The binder covers a mostly helical surface of ribonuclease VapC from an Omnitrophica bacterium, where hydrophobic side chains lie among serines, a threonine and glutamates.

Target sequence: MIVLDTHVLIWLALIPGNLSKTASARISEESLAISAIAFLEIGHLLRKGRLKISATLTEFVNSLIETYEIEVIPLTPEIVEISIALLPEVNADPADRIIAASAIYLNAPLVTKDKNLRKAKIVSTVW

The binder is a nanobody, starting as: QVQLVESGGGLVQPGRSLRLSCAASGYAVSELNMAWYRQAPGKQRELVASILFIGRTKYADSVKGRFTISRDNGKNTVYLQMNSLKPEDTAVYYCNVGFNDYWGQGTQVTVSS

Computed backbone of the complex, before any changes:
């Protein structure tokens, strides 16, 4: 099992060629998971106009989850507790911390391009 | 900008085969999620088959075992091999870049005596 961050999920759908060779290989070999908080992040990107799609948020996300057989990880008290414990070492916005905490909770690698998470060594990362 | 051109449709008898082609330009098919949809008169467009960026294929239940999606990266083309055709397969078939609003013009497939 591997956990995808929000940008990796978006690239997988829209611009899969932007994924690194290592990330692409792991995505093809492993079962995929995402945090439910990624839906909030996608919604925010759509509202700001930084992401443009022809479908609704619901249509896009549901189609992507079904197509790639992605497991959705809920926001749980245990994951929130881990995300708080990442401060101050992982000084990212709450959504990024929750995504990292979800990977830690599952004992699974996080697929991310984020250099700070890759350097922090508190979560196993793939890029 | 991706452009998609479908071809290979026609009139065939039940039980026969057709091969549809989707020639892409503007982007490599190996770097895209590609799909075939179909739309019969008076019905909603439905997914028939997809070939994902990672190479995984998926099929609608109604076509499993009869239809095969594939791609030829050298020709930048996606194929739909349609075997054991039934009258229910009669539709306009469209090529699509998955999760994107890029569609071909469609090619008519008619299965009739």
């Amino acid at each position: 099992m591997i956990v995808l961050d929000t940008h990796v999920l978006i690239w997988l759908a829209l611009i899969p060629g932007n994924l690194s060779k290592t990330a692409s290989a792991r995505i093809s070999e492993e079962s995929l998971a995402i945090s439910a908080i990624a839906f909030l992040e996608i919604g925010h990107l759509l509202r700001k106009g930084r992401l443009k799609i022809s479908a609704t948020l619901t249509e896009f996300v549901n189609s992507l989850i079904e197509t790639y057989e992605i497991e959705v990880i809920p926001l749980t008290p245990e994951i929130v507790e881990i995300s708080i414990a990442l401060l101050p070492e992982v000084n990212a916005d709450p959504a990024d911390r929750i995504i990292a905490a979800s990977a830690i909770y599952l004992n699974a690698p996080l697929v991310t391009k984020d250099k700070n998470l890759r350097k922090a060594k508190i979560v196993s990362t793939v890029w | 900008q991706v452009q998609l051109v479908e071809s290979g449709g026609g009139l065939v008898q039940p039980g026969r085969s057709l091969r549809l082609s989707c020639a892409a330009s503007g982007y490599a098919v190996s770097e895209l999620n590609m799909a075939w949809y179909r739309q019969a008169p008076g019905k909603q467009r439905e997914l028939v088959a997809s070939i994902l960026f990672i190479g995984r294929t998926k099929y609608a239940d109604s076509v499993k075992g009869r239809f095969t999606i594939s791609r030829d990266n050298g020709k930048n083309t996606v194929y739909l091999q349609m075997n054991s055709l039934k009258p229910e397969d009669t539709a306009v078939y469209y090529c699509n870049v998955g999760f994107n609003d890029y569609w071909g013009q469609g090619t008519q497939v008619t299965v009739s005596s």

Numbering runs sequentially along each chain rather than by an antibody scheme. All structures and binding outcomes here are computed predictions, with nothing measured. Each candidate changes the best binder so far, called the incumbent. Residues belong to the binder unless marked as the target's.

## Candidate 1

Glu31 in CDR1 grazes target Pro16 and Gly17. In CDR2, Phe53 rests against target Pro16 and Ser24, and Arg56 forms a salt bridge with target Glu69. Is E31D+F53Y+R56K beneficial, detrimental or neutral?

Result: Predicted to be beneficial, and it becomes the incumbent. Asp31 grazes only target Pro16, Lys56 keeps the salt bridge, and Tyr53 adds a hydrogen bond to target Ser24. That bond may explain the gain, though no change is isolated.

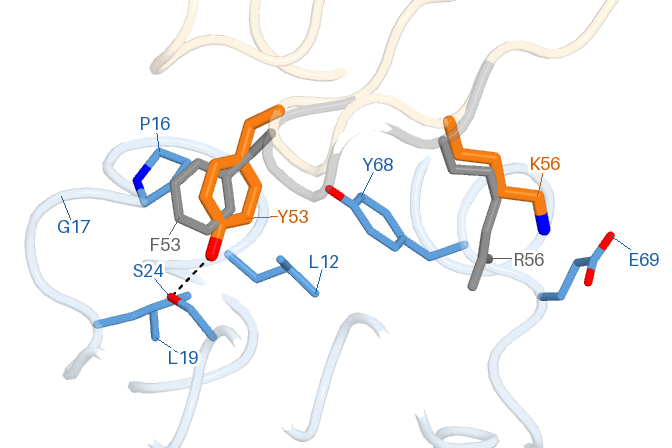
F53Y+R56K near target Pro16, Ser24 and Glu69, with old side chains gray, new ones orange and target residues blue. These views use one predicted model apiece and draw its polar contacts as dashes; only those that persist from model to model count as bonds in the text.

## Candidate 2

Ala28 in CDR1 has no lasting target contact, while Gly98 in CDR3 brushes target Ala13, Leu14 and Phe60. Would A28P+G98I bind any differently from the incumbent?

Result: Yes, more strongly in the prediction, and both changes carry forward. Neither new residue steadily touches the target, and Lys58 stops packing against target Thr67. Contacts do not explain the gain; stiffer loops might.

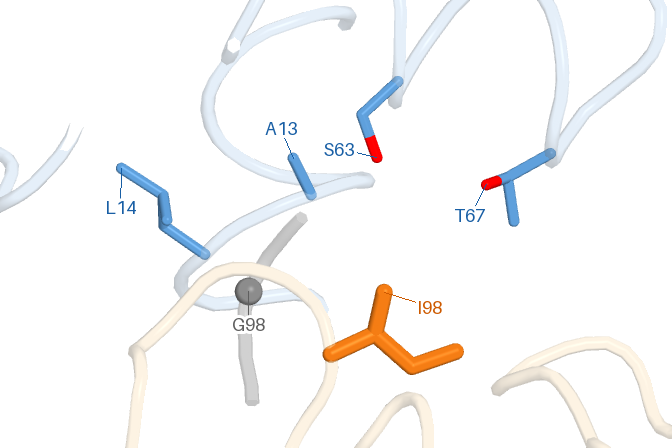
G98I near target Ala13 and Leu14.

## Candidate 3

Tyr27 grazes target Ile15 and Gly17, Tyr53 lies against target Pro16, Leu19 and Ser24, and Ile98 has no steady target partner. Would Y27L+Y53R+I98V bind more weakly or more strongly?

Result: Much more weakly, the prediction suggests, with no reliable bound arrangement. Replacing a packed ring with flexible, charged arginine is a plausible cause, but the other changes may contribute.

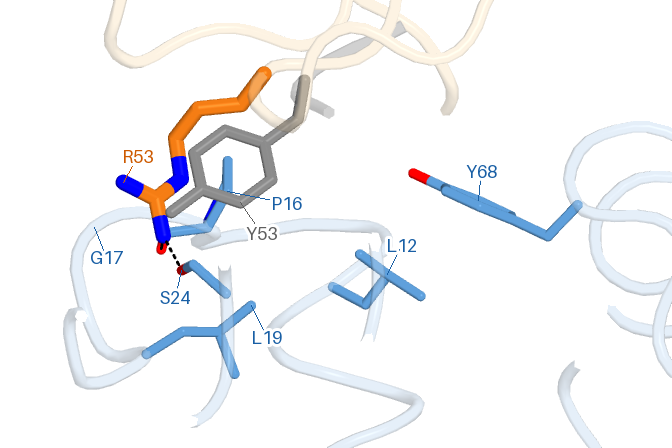
Y53R near target Pro16, Leu19 and Ser24.

## Candidate 4

Lys56 pairs with target Glu69. Is K56A tolerated without loss of affinity?

Result: Yes, predicted affinity is about unchanged, and the incumbent keeps Lys56. Ala56 makes no lasting contact, so the salt bridge seems to add little, perhaps because water solvates the separated charges well.

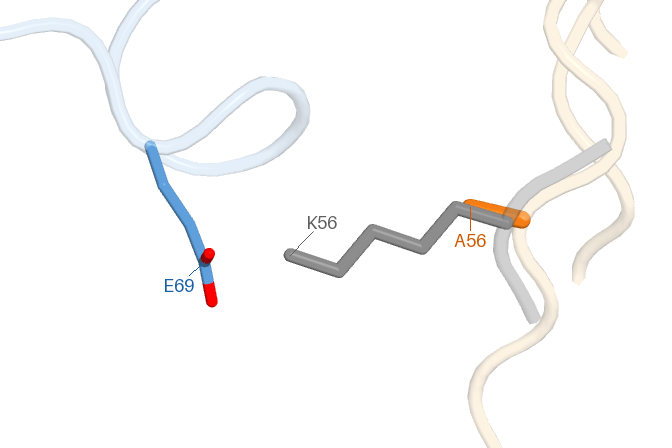
K56A near target Glu69.

## Candidate 5

In CDR1, Asp31 touches target Gly17, while Asn33 hydrogen-bonds to the backbone of target Leu12 and Ala13 and to target Tyr68, which it also packs against. Ile98 lacks steady contact. How does D31S+N33F+I98L affect complex formation?

Result: Complex formation is predicted to be strongly disfavoured, and the binder cannot be placed reliably. Phenylalanine cannot reproduce the hydrogen bonds of asparagine's amide, a likely but unisolated cause.

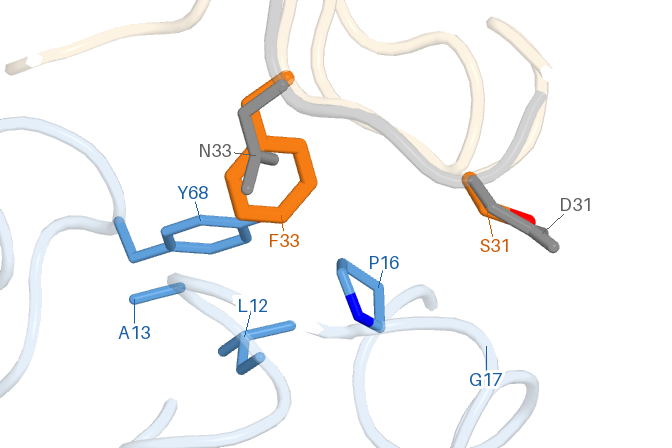
N33F+D31S, laid onto the earlier design's pose, near target Leu12, Ala13, Gly17 and Tyr68.

## Candidate 6

Asn33 links the target's backbone to target Tyr68. Which label fits N33T: beneficial, detrimental or neutral?

Result: Predicted to be highly detrimental, leaving no dependable pose. Polarity alone appears insufficient: threonine's shorter, branched side chain probably cannot reach the same partners.

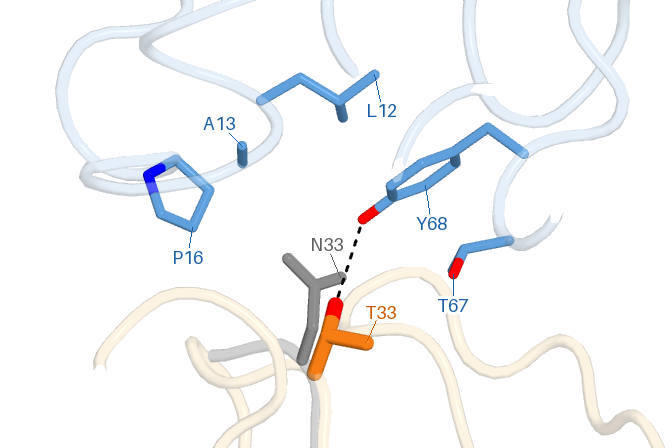
N33T near target Leu12, Ala13 and Tyr68.

## Candidate 7

Phe99 in CDR3 nestles among target Ala13, Phe60, Ser63, Leu64, Thr67 and Tyr68. Would F99I alter binding?

Result: Yes, predicted binding is far weaker, and the binder's placement becomes uncertain. Isoleucine is hydrophobic too, but probably cannot fill the space a flat ring occupies.

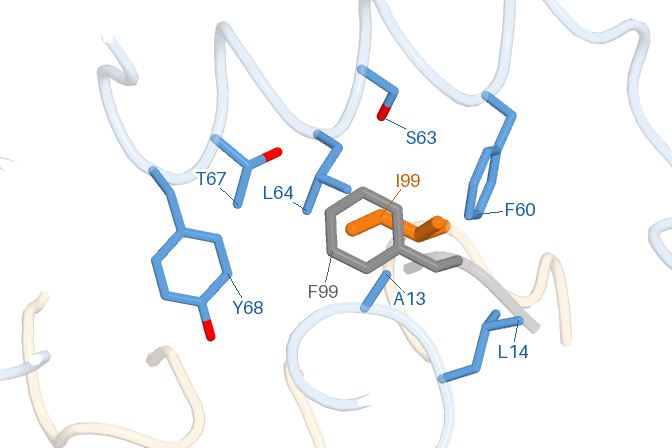
F99I near target Ala13, Phe60, Leu64 and Thr67.

## Candidate 8

Asp31 meets target Gly17, Asn33 bonds to target Leu12, Ala13 and Tyr68, and Asn100 leans on target Leu14. Would D31E+N33R+N100Q weaken or strengthen binding?

Result: It is expected to weaken binding greatly, and no trustworthy complex emerges. Arginine is probably too long for Asn33's bonding geometry. This fits the other losses involving that position, although all three changes could matter.

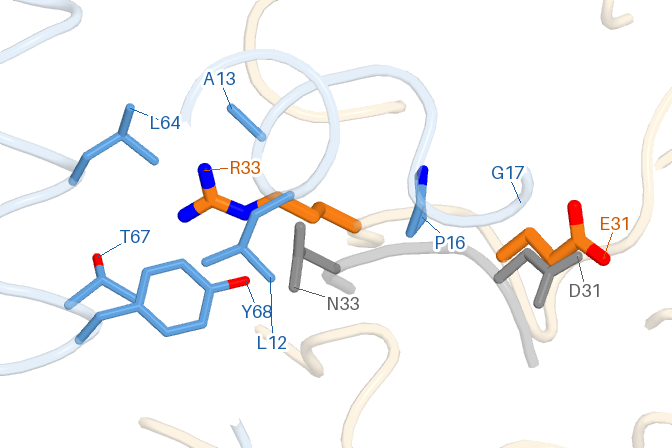
N33R+D31E near target Leu12, Ala13, Gly17 and Tyr68.

## Candidate 9

In CDR3, Asn100 touches target Leu14, and Asp101 hydrogen-bonds to target Ser54. Is N100F+D101Y tolerated without loss of affinity?

Result: No, predicted affinity falls sharply. Phe100 makes a backbone hydrogen bond to target Ser54, and Tyr101 meets target Lys52 and Ile53. Despite other added contacts, Asn33 loses its packing with target Tyr68, as does Tyr53 with target Leu19 and Ser24. The two rings may gain local contact at the expense of overall fit.

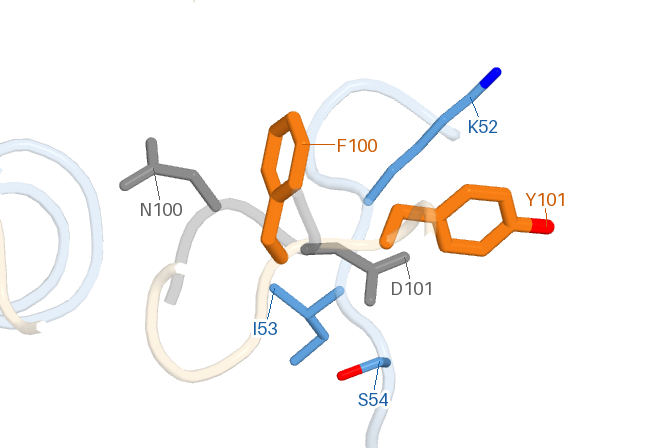
D101Y+N100F near target Lys52, Ile53 and Ser54, with the old binder laid onto the new pose.

## Candidate 10

Tyr27 skims target Ile15 and Gly17, and Asp101 bonds to target Ser54. What does Y27F+D101P do to complex formation?

Result: It is predicted to be disfavoured. Phe27 has no steady contact, Pro101 only brushes target Ser54, and Tyr53 leaves target Leu19. The lost hydrogen bond or proline's constrained backbone may contribute.

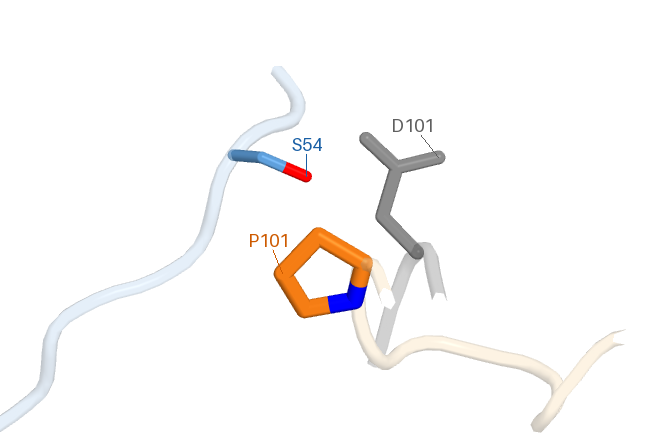
D101P near target Ser54.

## Candidate 11

Ile54 in CDR2 sits against target Ser28 and Tyr68. Is I54R beneficial, detrimental or neutral?

Result: Strongly detrimental to predicted binding. Arg54 touches target Ser24 and Ser28 but no longer Tyr68, suggesting that a long, charged chain is a poor substitute for compact hydrophobic packing.

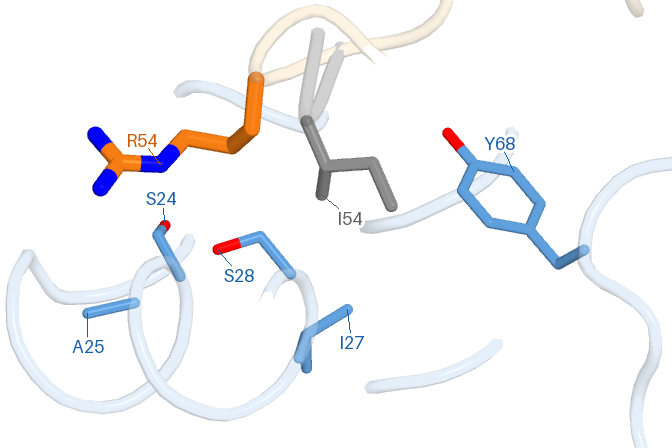
I54R near target Ser24, Ser28 and Tyr68.

## Candidate 12

Tyr27 lightly contacts target Ile15 and Gly17, while Leu52 in CDR2 covers target Thr67 and Tyr68. Would Y27R+L52D bind any differently?

Result: Yes, far more weakly as modelled. Arg27 rests on target Ile15, Asp52 has no lasting contact, and the binder shifts, separating Asn33 and Ile54 from target Tyr68. Burying a carboxylate where leucine sat is probably costly, though Arg27 may share responsibility.

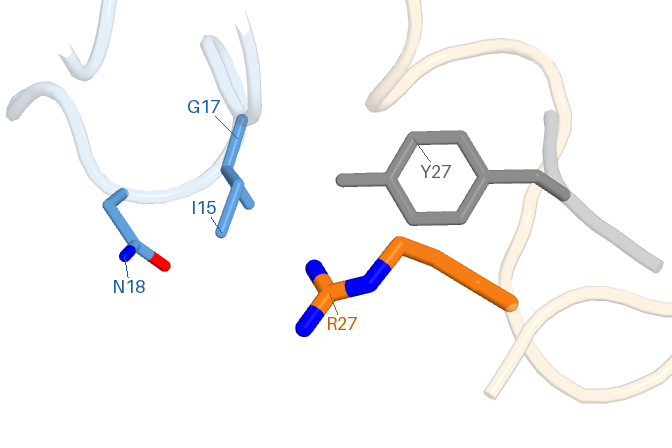
Y27R near target Ile15, Gly17 and Asn18.

## Candidate 13

Phe99 occupies the patch around target Ala13, Phe60 and Leu64. Would F99L bind more weakly than the incumbent, or more strongly?

Result: Far more weakly, by prediction, with no well-defined docking. Leucine branches differently from isoleucine yet also fares badly, which points to the missing ring.

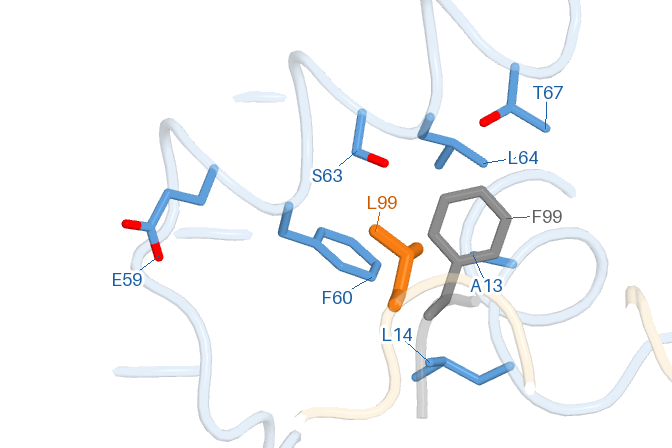
F99L near target Ala13, Phe60 and Leu64.

## Candidate 14

Leu32 in CDR1 makes no persistent target contact. Is L32G tolerated without loss of affinity?

Result: Yes, predicted affinity even improves, making this the incumbent. Gly32 has no steady contact either, so contacts offer no explanation. Glycine's backbone freedom may help neighbouring Asn33 settle into place.

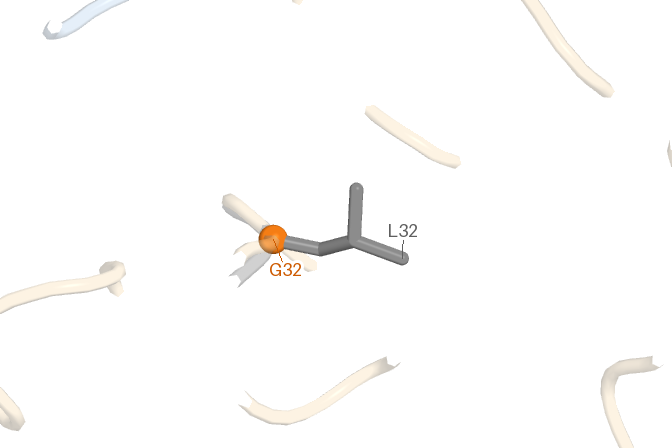
L32G, with no target residue close enough to be drawn.

## Candidate 15

Ile54 contacts target Ser28 and Tyr68. How does I54Y affect complex formation?

Result: It is predicted to be heavily disfavoured. Tyr54 keeps both partners, but Leu52 leaves target Thr67. Tyr53 gains packing with target Leu12 and Tyr68 while losing its packing with target Ser24 and its backbone hydrogen bond to target Tyr68. The bulky ring seems to displace its neighbours.

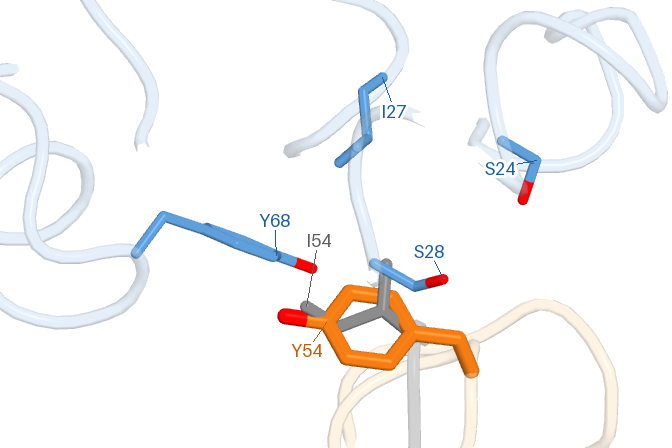
I54Y near target Ser28 and Tyr68.

## Candidate 16

Phe99 spans target Ala13 and the target helix bearing Leu64 and Thr67. Is F99V beneficial, detrimental or neutral?

Result: Very detrimental in the prediction, with no credible bound structure. Valine is smaller still than leucine or isoleucine and presumably leaves the site underfilled.

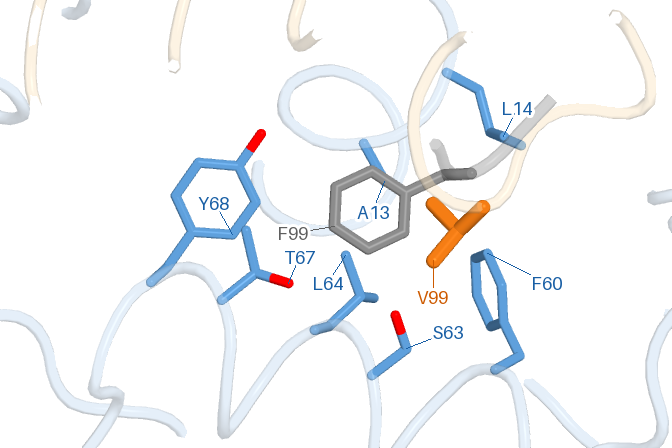
F99V near target Ala13, Leu64 and Thr67.

## Candidate 17

Gly32 lacks steady target contact, Tyr53 hydrogen-bonds to target Ser24 and Tyr68, and Asn100 now bonds to the backbone of target Leu14. Would G32L+Y53F+N100L alter binding?

Result: Yes, computed binding is weaker. Leu32 finds no steady partner. Phe53 and Leu100 keep their packing, with Phe53 adding target Leu12, but both lose their hydrogen bonds, as does Asp101 with target Ser54. These losses and the reversal of L32G could each contribute.

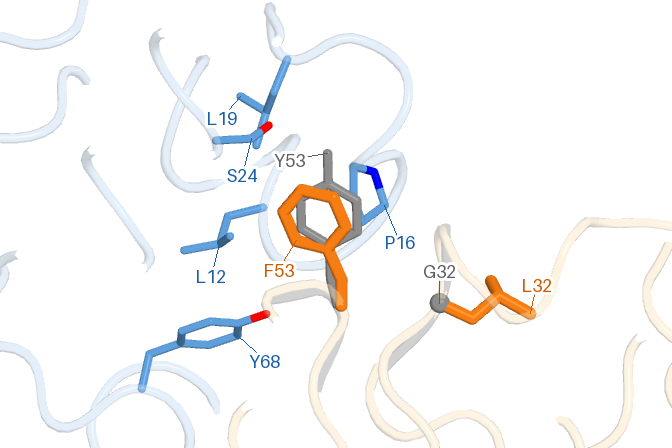
Y53F+G32L near target Leu12, Pro16, Leu19 and Ser24.

## Candidate 18

Asp31 rests on target Gly17, and Tyr53 covers target Pro16, Leu19 and Ser24. Would D31N+Y53D weaken or strengthen binding?

Result: It greatly weakens predicted binding. Asn31 only grazes target Pro16 and Gly17. Asp53 touches target Pro16 and bonds to target Tyr68 but gives up the other partners, and Asn33 stops packing against target Tyr68. Losing the ring's broad surface probably matters, as it may with Y53R, though neither change is tested alone.

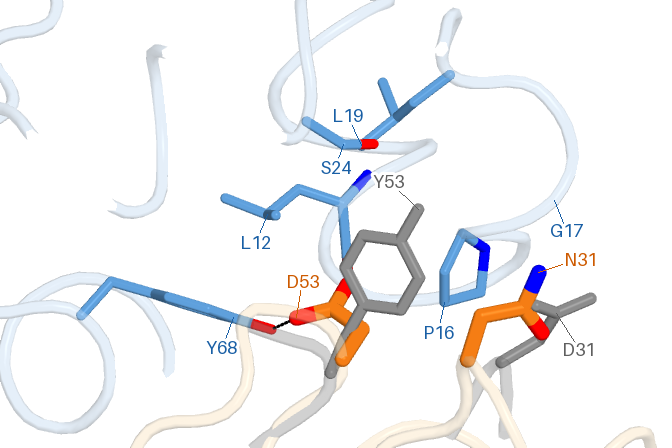
Y53D+D31N near target Pro16, Gly17, Ser24 and Tyr68.

## The final design and its interface

The best design is candidate 14, which carries A28P+E31D+L32G+F53Y+R56K+G98I. It is predicted to bind far better than the start, through a confidently modelled interface.

Final sequence: QVQLVESGGGLVQPGRSLRLSCAASGYPVSDGNMAWYRQAPGKQRELVASILYIGKTKYADSVKGRFTISRDNGKNTVYLQMNSLKPEDTAVYYCNVIFNDYWGQGTQVTVSS

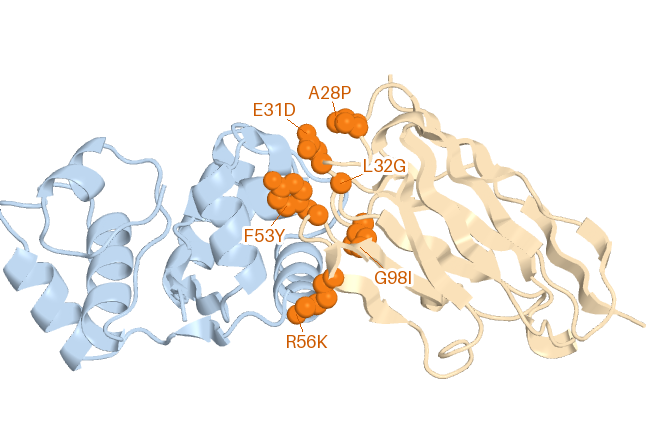
The whole final complex, with the target pale blue, the binder pale orange and side chains that differ from the start as orange spheres.

The predictions favour a binder that surrounds target Tyr68 with closely fitted side chains. Single changes give the clearest guidance: asparagine at binder position 33 to bond with that tyrosine and the target backbone, compact hydrophobic isoleucine at 54, and a phenylalanine ring at 99. Combined changes more tentatively support leucine at 52, tyrosine at 53 for both packing and hydrogen bonding, and small polar residues at 100 and 101.

Position 56 can lose its salt bridge at little predicted cost. Glycine at 32 and the pair Pro28 and Ile98 are favoured without steady target contact, possibly through loop shape. The predictions argue against replacing Asn33, putting smaller aliphatic residues at 99, or adding bulk at 54. With less certainty, they also discourage charges at 52 and 53 and paired aromatic rings at 100 and 101.